Designing a minibinder against a Streptomyces MGMT family protein

A binder at this site faces mixed chemistry. Exposed leucines and tryptophans lie among serines, asparagines, histidines and basic side chains, spread over helices and loops. Covering nonpolar surface releases water and is usually favorable, but a polar group that loses its water needs another partner. The problem is to satisfy both kinds of surface with one small fold.

The target is an MGMT family protein from an unclassified Streptomyces, possibly a single domain of it: MNYPVFNWNVLSGLAKQLNGTRKDWTELHTLLGAVPAGRWTTYGDVAAVIGSHAVPVGSHLSTCGQCPSPWRVLNAAGRVSNGFQWAGHTRTDTPAEILGTEGVYFNGAVADADKRLGPDALRQLLNV

The starting binder has 79 residues: GSNEKFLVTIFLSDKDGYEPIKVFLSEIVDEETAKKILEKYKDKKDLKVYEDEDNGKLFVIFPDEEDPGKVIVIEVELL

Predicted complex (target, then binder):
């Protein structure tokens, strides 16, 4: 893996042409580390809190091995995203299986809506 | 150097919940071609750009014209 040493100037130059938002993922890691077992949230809810978009959040969670609790982040319908993968492809269990062991019931493919943390609840986690 | 390659993927996704639905393009290209692809879309309404430096990725995202619940994503990954 050589992304720490690759020529970021190429991508940064393209991003500057388009007024791109640079993202420090520390806030994402802090937020996800605070989501308790037995609760879940969505890519959109996380994005609203950290000032990003659901797609970069989802892409980052699927590739970053340092992200806590990626299995607690579901799509807007409360389902495991079809884009979900474990960073490094080292696991075969699914987010639904892990959430089930944490007390989150699934009705078919849809997680218990009572266990969802929306943006206000997520912001409260960061403020404690 | 000048021989960096990029994976450019253009896909449809849900706006609020990461859900890649359909891939329109997935090609390895040089820097000049990646820039030309991005220039083609630079004037799209409500376009937003995000960087993931940790993973060498750039995202250009704009609303789908036909479905307001969807976005078009251009993902550029440095290989």
């Amino acid at each position: 893996m050589n992304y720490p040493v690759f020529n970021w100037n190429v991508l940064s130059g393209l991003a500057k042409q388009l007024n791109g938002t640079r993202k420090d993922w520390t806030e994402l890691h802090t937020l996800l580390g605070a989501v308790p077992a037995g609760r879940w949230t969505t890519y959109g809810d996380v994005a609203a809190v950290i000032g990003s978009h659901a797609v970069p959040v989802g892409s980052h969670l699927s590739t970053c091995g340092q992200c806590p609790s990626p299995w607690r982040v579901l799509n807007a319908a409360g389902r495991v995203s079809n884009g979900f993968q474990w960073a490094g492809h080292t696991r075969t269990d699914t987010p639904a299986e892990i959430l089930g062991t944490e007390g989150v019931y699934f009705n078919g493919a849809v997680a218990d809506a009572d266990k969802r943390l929306g943006p206000d609840a997520l912001r409260q986690l960061l403020n404690v | 150097g000048s021989n960096e390659k990029f994976l450019v993927t253009i896909f449809l996704s849900d706006k609020d919940g990461y859900e890649p639905i359909k891939v329109f393009l997935s090609e390895i290209v040089d820097e000049e071609t990646a820039k030309k692809i991005l220039e083609k879309y630079k004037d799209k309404k409500d376009l937003k750009v995000y960087e993931d430096e940790d993973n060498g990725k750039l995202f250009v995202i704009f609303p789908d014209e036909e479905d307001p619940g969807k976005v078009i994503v251009i993902e550029v990954e440095l290989l």

All structures and binding effects here come from model predictions, and none is an experimental finding. Each trial alters the incumbent, the best design so far. Target residues are always marked as such, and all others belong to the binder.

1. What does G17E/L58I do to the starting design? It is predicted to be beneficial, and both changes carry forward. Loop residue G17 only grazes the target, whereas E17 lies against target N75 and A76 and hydrogen-bonds to the latter's backbone. Neighboring Y18 gains a backbone hydrogen bond to target N75. In strand 4, I58 loosens leucine's contact with target A15, so the loop is the likelier source of the gain.

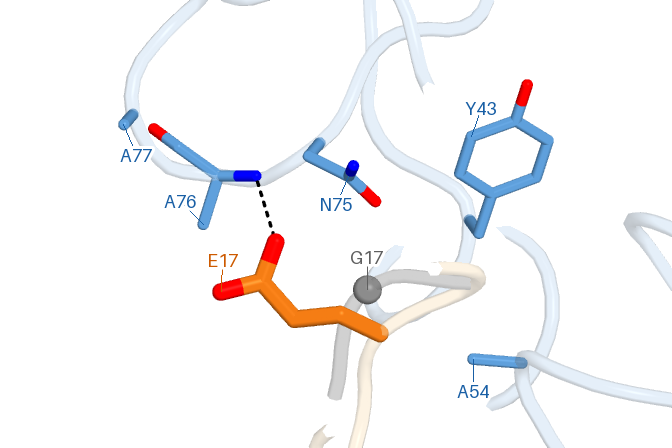
G17E is shown near target N75 and A76, with the old side chain gray, the new one orange and target residues blue. Dashes in these pictures mark polar contacts in a single prediction; the text goes by what most predictions agree on, which may be fewer bonds.

2. How does E31K/E51W/D54E/E75G fare? It is predicted to be neutral, and the incumbent stays. In strand 3, W51 keeps the backbone pairing with target T21 and extends it to target K23, while trading contact with target W8 for target S12, K16 and G20. E54 leaves target W25 and H60, K31 moves from target V10 to N7, and position 75 has little contact either way. Gains and losses may cancel.

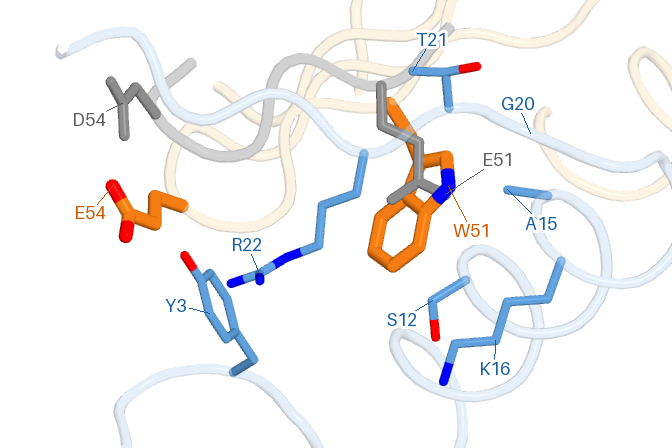
E51W and D54E are shown with target S12, A15, K16, T21 and R22.

3. What follows from E17K/L38V/K42R/E75A? Predicted affinity falls. K17 still rests on target N75 and A76 but loses the backbone hydrogen bond, which a carboxylate may be better suited to make. In the binder's helix, the shorter V38 gives up leucine's packing against target L14 and L18. Positions 42 and 75 contribute little contact before or after.

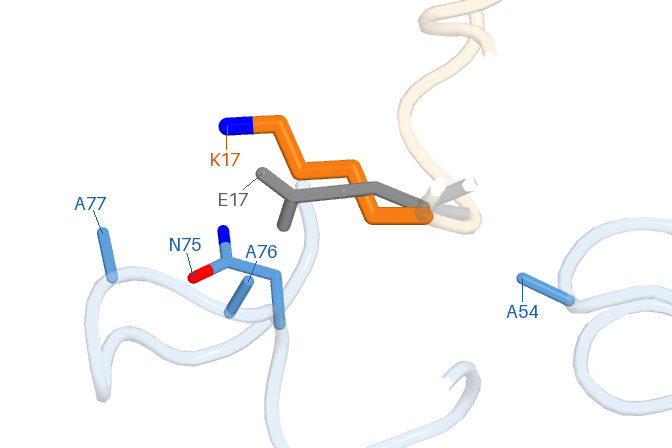
E17K is shown beside target N75 and A76.

4. What is the effect of F6M/E19Q/K35F/N55H? The set is predicted to be harmless but no improvement, so it is not kept. The binder shifts on the target: M6 loses the ring's contact with target V10 and L11, and F35 leaves target L14. H55 exchanges hydrogen bonds to target H60 and T63 for packing on target C64. Q19 preserves bonds to target N75 and the target N82 backbone. The contacts do not explain why the losses cost so little.

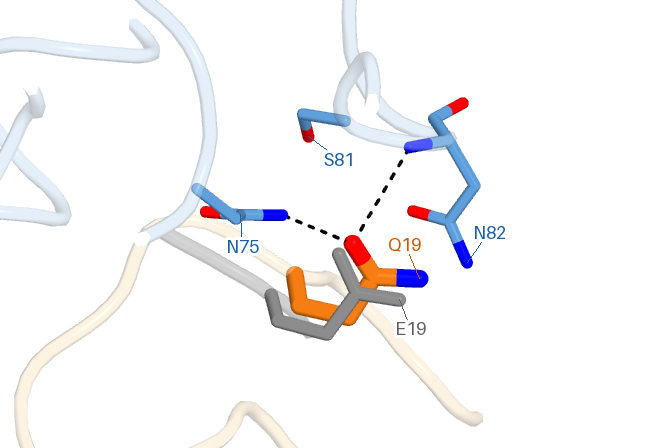
E19Q is shown with target N75, S81 and N82.

5. How does the calculation treat E17Q/E75K? The pair is disfavored. Glutamine has nearly glutamate's shape, yet Q17 keeps only the contact with target N75, and P20 lets go of target N82 and G83. K75, in strand 5, finds no steady partner. The loop may depend on the carboxylate at 17, although the charge reversal at 75 could also matter.

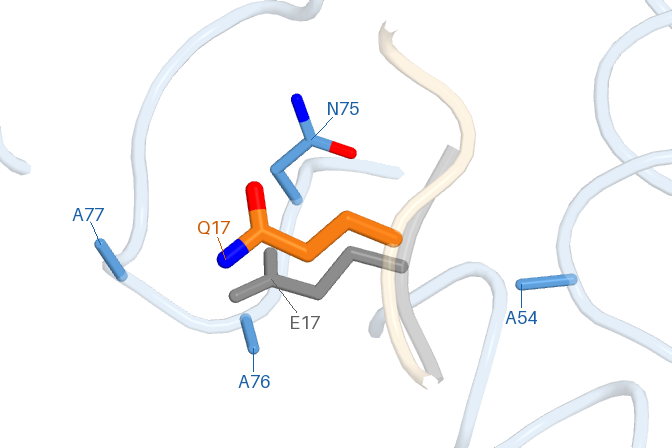
E17Q is shown near target N75 and A76.

6. What comes of E39T/K57M? It is predicted to impair binding. K57, in strand 4, hydrogen-bonds to target S59. Methionine has a similar reach but no amino group, and merely brushes that serine and target L11 and T63. Since position 39 only skims target Q17 in either form, the missing hydrogen bond is the more plausible cause.

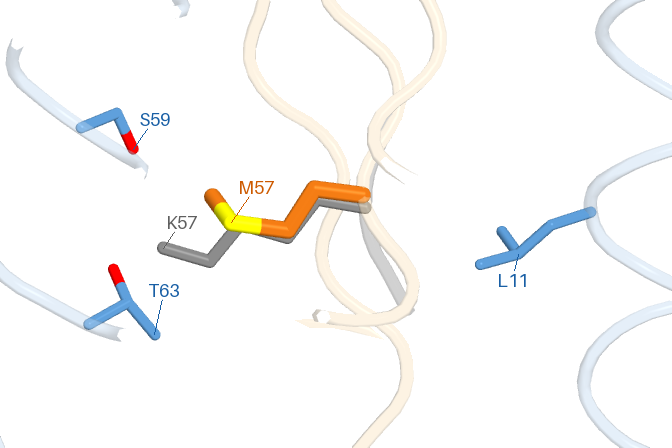
K57M is shown with target L11, S59 and T63.

7. Where does E19S/P20L/F59R/L78I lead? Predicted affinity falls sharply. S19 is too short to keep glutamate's hydrogen bonds to target N75 and N82, and L20 loses proline's contact with target G83. In strand 4, R59 bonds to target S59 but abandons target V55, while the K57 bond to that serine disappears. I78 adds contact with target F6. Weaker loop anchoring and a charge beside nonpolar surface could both contribute.

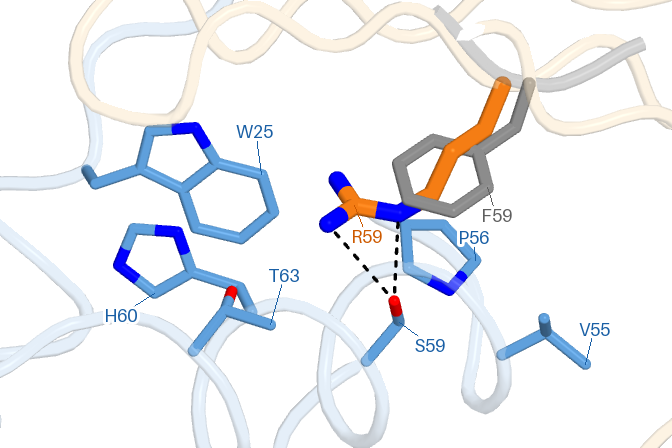
F59R is shown with target V55, P56 and S59.

8. What happens with D16N/E17W/V49F/E53W? The combination is predicted to be strongly deleterious, and the binder sits differently. F49 loses the strand's backbone pairing with target T21 and its packing on target L18 and G20. W53 forfeits a salt bridge to target R22, and W17 covers target N75 to A77 without glutamate's hydrogen bond. Position 16 remains marginal. The added bulk apparently cannot replace these directional interactions.

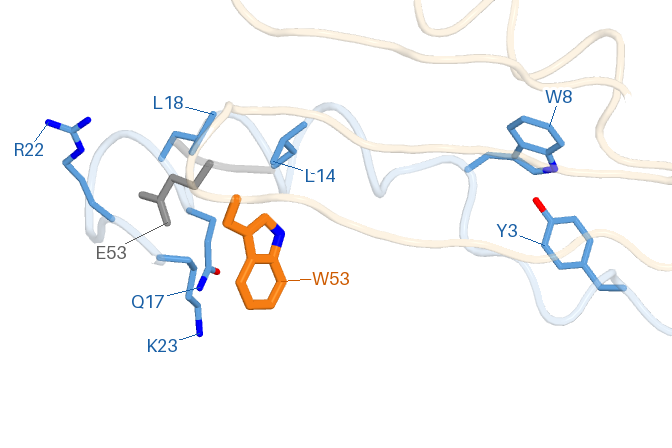
E53W is shown with target W8, R22 and K23.

9. What does P20L/E75A do? It is strongly disfavored by the calculation, which yields no reliable placement of the binder. In the incumbent, P20 touches target G83 and its backbone bonds to target N82, while E75 only grazes target S59. Proline may hold the loop in shape, but each change appeared earlier in a complex that could be placed, so the size of this effect is unexplained.

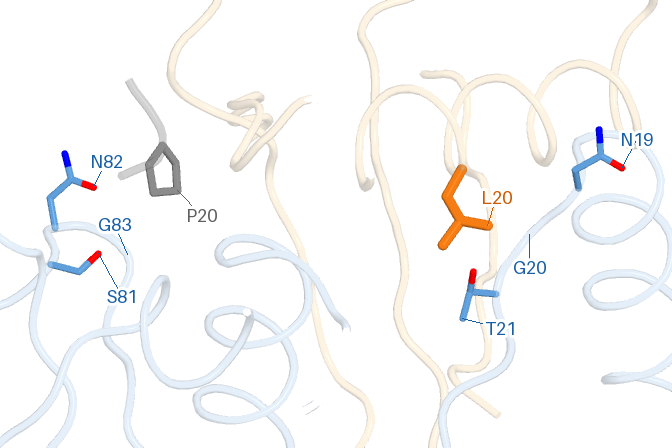
P20L is overlaid on the earlier design's pose near target S81, N82 and G83.

10. How does Y18G/L78I compare with the incumbent? It is predicted to be harmful. Y18 packs against target Y43, V55, G58, S59 and G83, and glycine gives up nearly all of that. Its neighbors also lose hydrogen bonds, E19 to target N75 and N82 and P20 to target N82, which suggests a loop grown too flexible. I78 keeps its contacts and again adds target F6.

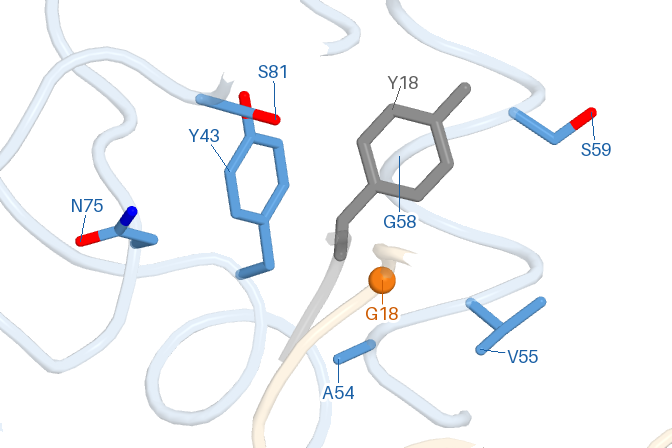
Y18G is shown with target Y43, V55, G58 and S59.

11. What is the result of E17F/E75Q? It is predicted to impair binding severely, and no dependable complex emerges. A phenyl ring cannot reproduce the E17 hydrogen bond to the target A76 backbone, while position 75 has little contact to lose. This fits a preference for glutamate at 17, though the new contacts are unknown and neither change is tested alone.

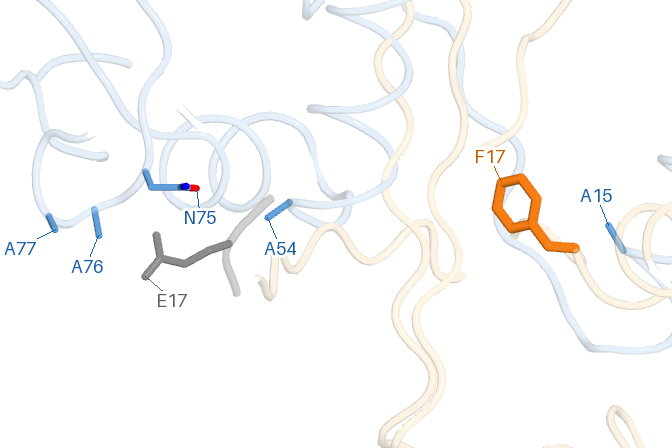
E17F is overlaid on the earlier design's pose beside target N75 and A76.

12. What about E17G/E19D? Predicted affinity drops. Restoring glycine removes the hydrogen bond to target A76, and the Y18 backbone bond to target N75 goes too, reversing the loop's gains in trial 1. The shorter D19 still bonds to target N82 but no longer to target N75. The loop seems less firmly attached on that side.

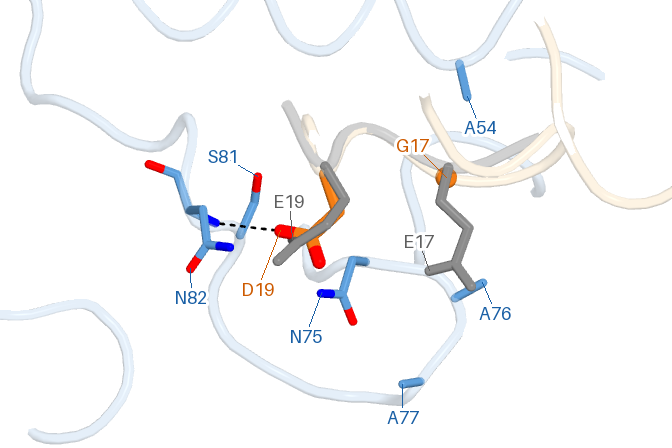
E19D and E17G are shown with target N75, A76, S81 and N82.

13. How is E19D/K35N/Y50I/F59E judged? It is predicted to be deleterious. Here D19 keeps glutamate's partners, which points to the other changes. N35 leaves target L14, and I50 retains target P56 but loses target S52 and H53. E59 bonds to target S59 in place of packing on target V55 and P56, and F11 also loses target V55. As with arginine, a hydrogen bond from 59 seems a poor substitute for the ring.

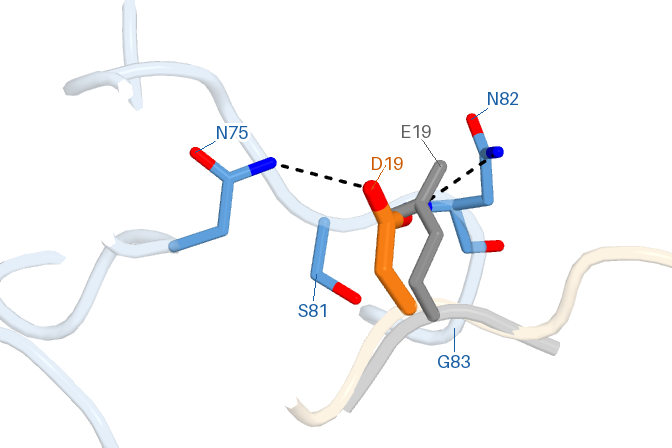
E19D is shown with target N75, S81, N82 and G83.

14. What does G1L/Y50N bring? The calculation disfavors it. The N-terminal residue has no steady target contact in either form, so position 50 in strand 3 is the likelier cause. Tyrosine spans target S52, H53 and P56, whereas asparagine, like isoleucine, reaches only the proline. P20 and D54 also lose contacts. A broad ring appears to suit this surface.

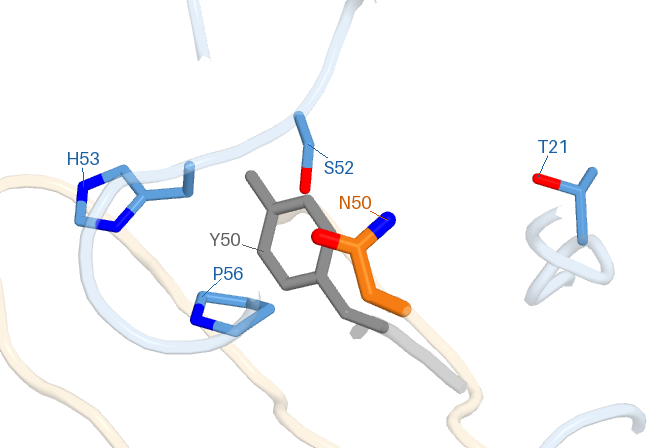
Y50N is shown with target S52, H53 and P56.

15. What is the outcome of F6R/E19D/E51S/I61E? It is predicted to be very harmful, with no trustworthy binding arrangement. Charges replace F6, which covers target V10 and L11, and I61, which covers target H53, V55 and P56. Serine also shortens the side chain lying on target W8, A15 and R22. Lost nonpolar packing is a reasonable explanation, but blame cannot be divided among these changes and E19D.

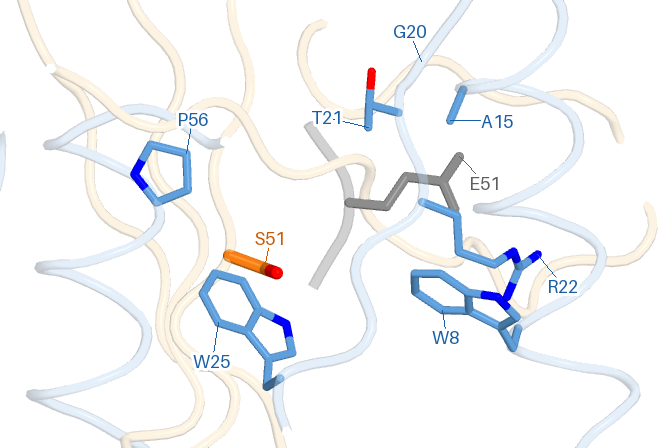
E51S is overlaid on the earlier design's pose near target W8, A15, T21 and R22.

16. How does the loop respond to Y18P/E19D? Predicted affinity rises, and this becomes the incumbent. P18 has a smaller footprint than tyrosine, touching target Y43 and A54. D19 leaves target N75 and hydrogen-bonds to target S81 and the backbone of target N82 and G83, while P20 releases those last two. Proline restricts the backbone where glycine frees it, and so may position the aspartate. D19 also appears in disfavored designs, so its value may depend on this neighbor.

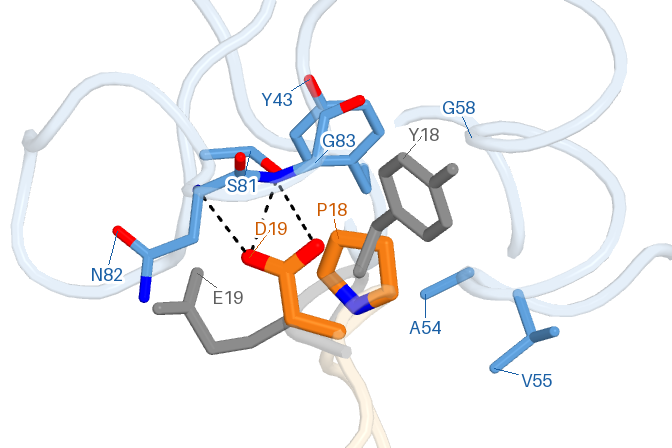
Y18P and E19D are shown with target Y43, A54, S81, N82 and G83.

17. What does P18R/K35M/L38V/E53A do to this incumbent? It is predicted to be neutral and is not adopted. R18 reaches farther than proline, bonding to target S81 and the backbone of target G58 and G83, and M35 adds contact with target V10. Against that, V38 loses target L18 and A53 loses the salt bridge to target R22. The effects may offset each other, and proline is evidently not the only workable residue at 18.

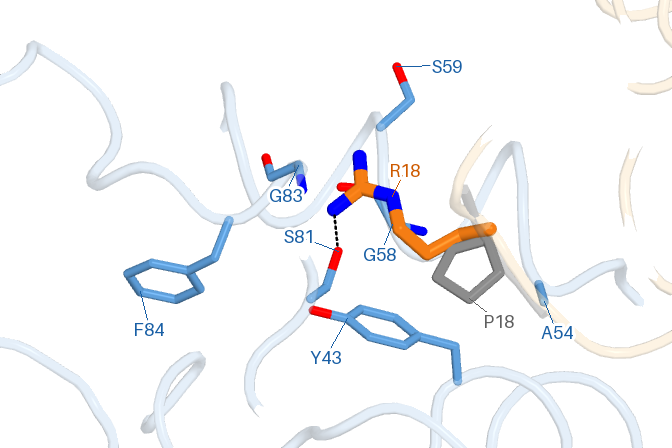
P18R is shown with target Y43, G58, S81 and G83.

18. How does L38Y/K42I/E51I/F59M turn out? Predicted affinity falls steeply, and the binder is displaced. Y38 leaves target L14 and L18 for target F6, N7, W8 and L11. I51 swaps target W8, A15, T21 and R22 for target L18, M59 loses target S59, and position 42 stays peripheral. Tyrosine may be too large for leucine's place between the helices, though the shift obscures individual effects.

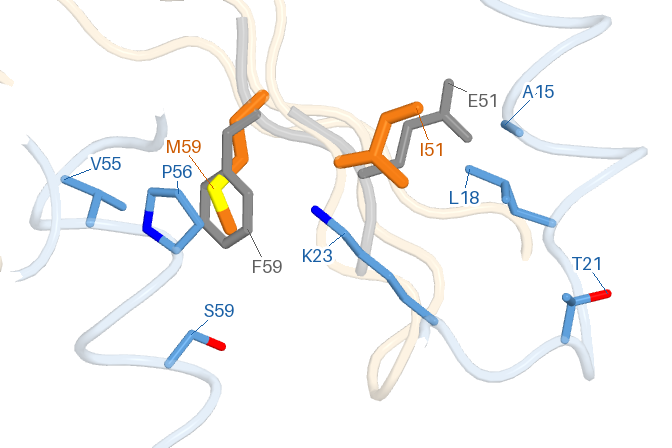
E51I and F59M are shown with target A15, L18, T21, V55 and P56.

19. What is the effect of E31A/K35I/N55F/G56K? It is predicted to improve binding, and all four changes are kept. On the helix, A31 moves from target V10 to target F6 and N7, and I35 covers target F6, V10 and L11 where lysine touched target L14. F55 trades hydrogen bonds for packing on target H60, T63 and C64, and K56 lies against target W8. E4 gains a bond to that tryptophan's backbone. Better nonpolar coverage probably helps, but no single change can be credited.

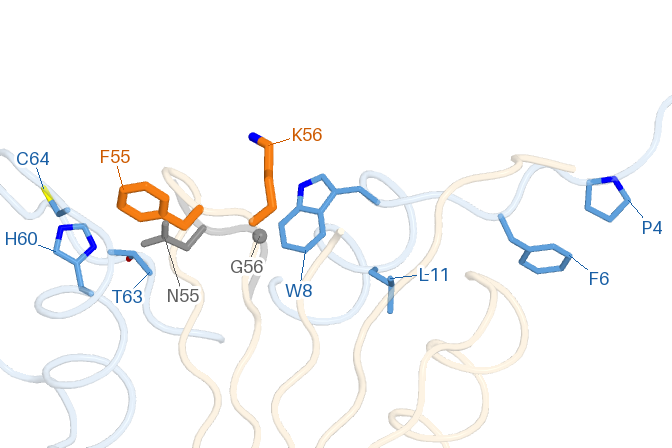
N55F and G56K are shown with target W8, L11, H60, T63 and C64.

The best design carries G17E/Y18P/E19D/E31A/K35I/N55F/G56K/L58I. It is predicted to bind far better than the start, with a confidently modelled interface, and its sequence is: GSNEKFLVTIFLSDKDEPDPIKVFLSEIVDAETAIKILEKYKDKKDLKVYEDEDFKKIFVIFPDEEDPGKVIVIEVELL

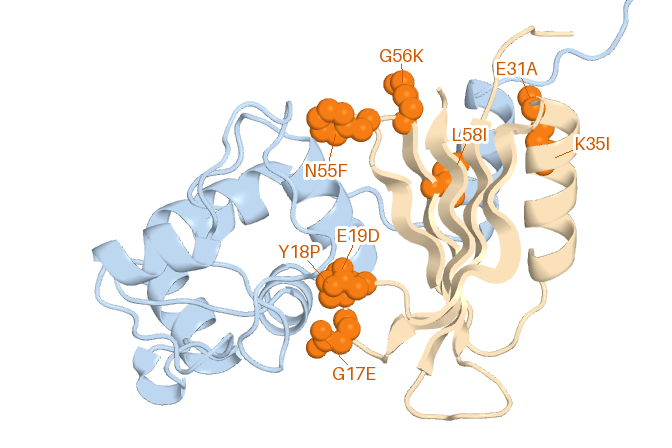
The final complex is shown with the target pale blue, the binder pale orange and side chains that differ from the start as orange spheres.

What, then, does this target want from a binder? Because the changes come in groups, each preference is an inference. The predictions favor a loop with glutamate at 17 bonding to the target A76 backbone, followed by proline and aspartate at 18 and 19 to engage target Y43 and S81 to G83, with proline retained at 20. Along the target's exposed N-terminal region, they favor nonpolar side chains that fit: F6, A31, I35, L38 and I58 against target F6, W8, V10, L11, L14 and A15.

In the sheet, the favored design pairs the backbone of V49 and E51 with target T21, sets Y50 and F59 over target P56, and places I61 on target H53. Nearby, F55 covers target H60 to C64, K57 bonds to target S59, and E51 and E53 meet the positive charges of target K16 and R22. The predictions argue against replacing E17, putting glycine at 18 or leucine at 20, shrinking the ring at 50, adding bulk at 38 or 49, and introducing charge at 6, 59 or 61.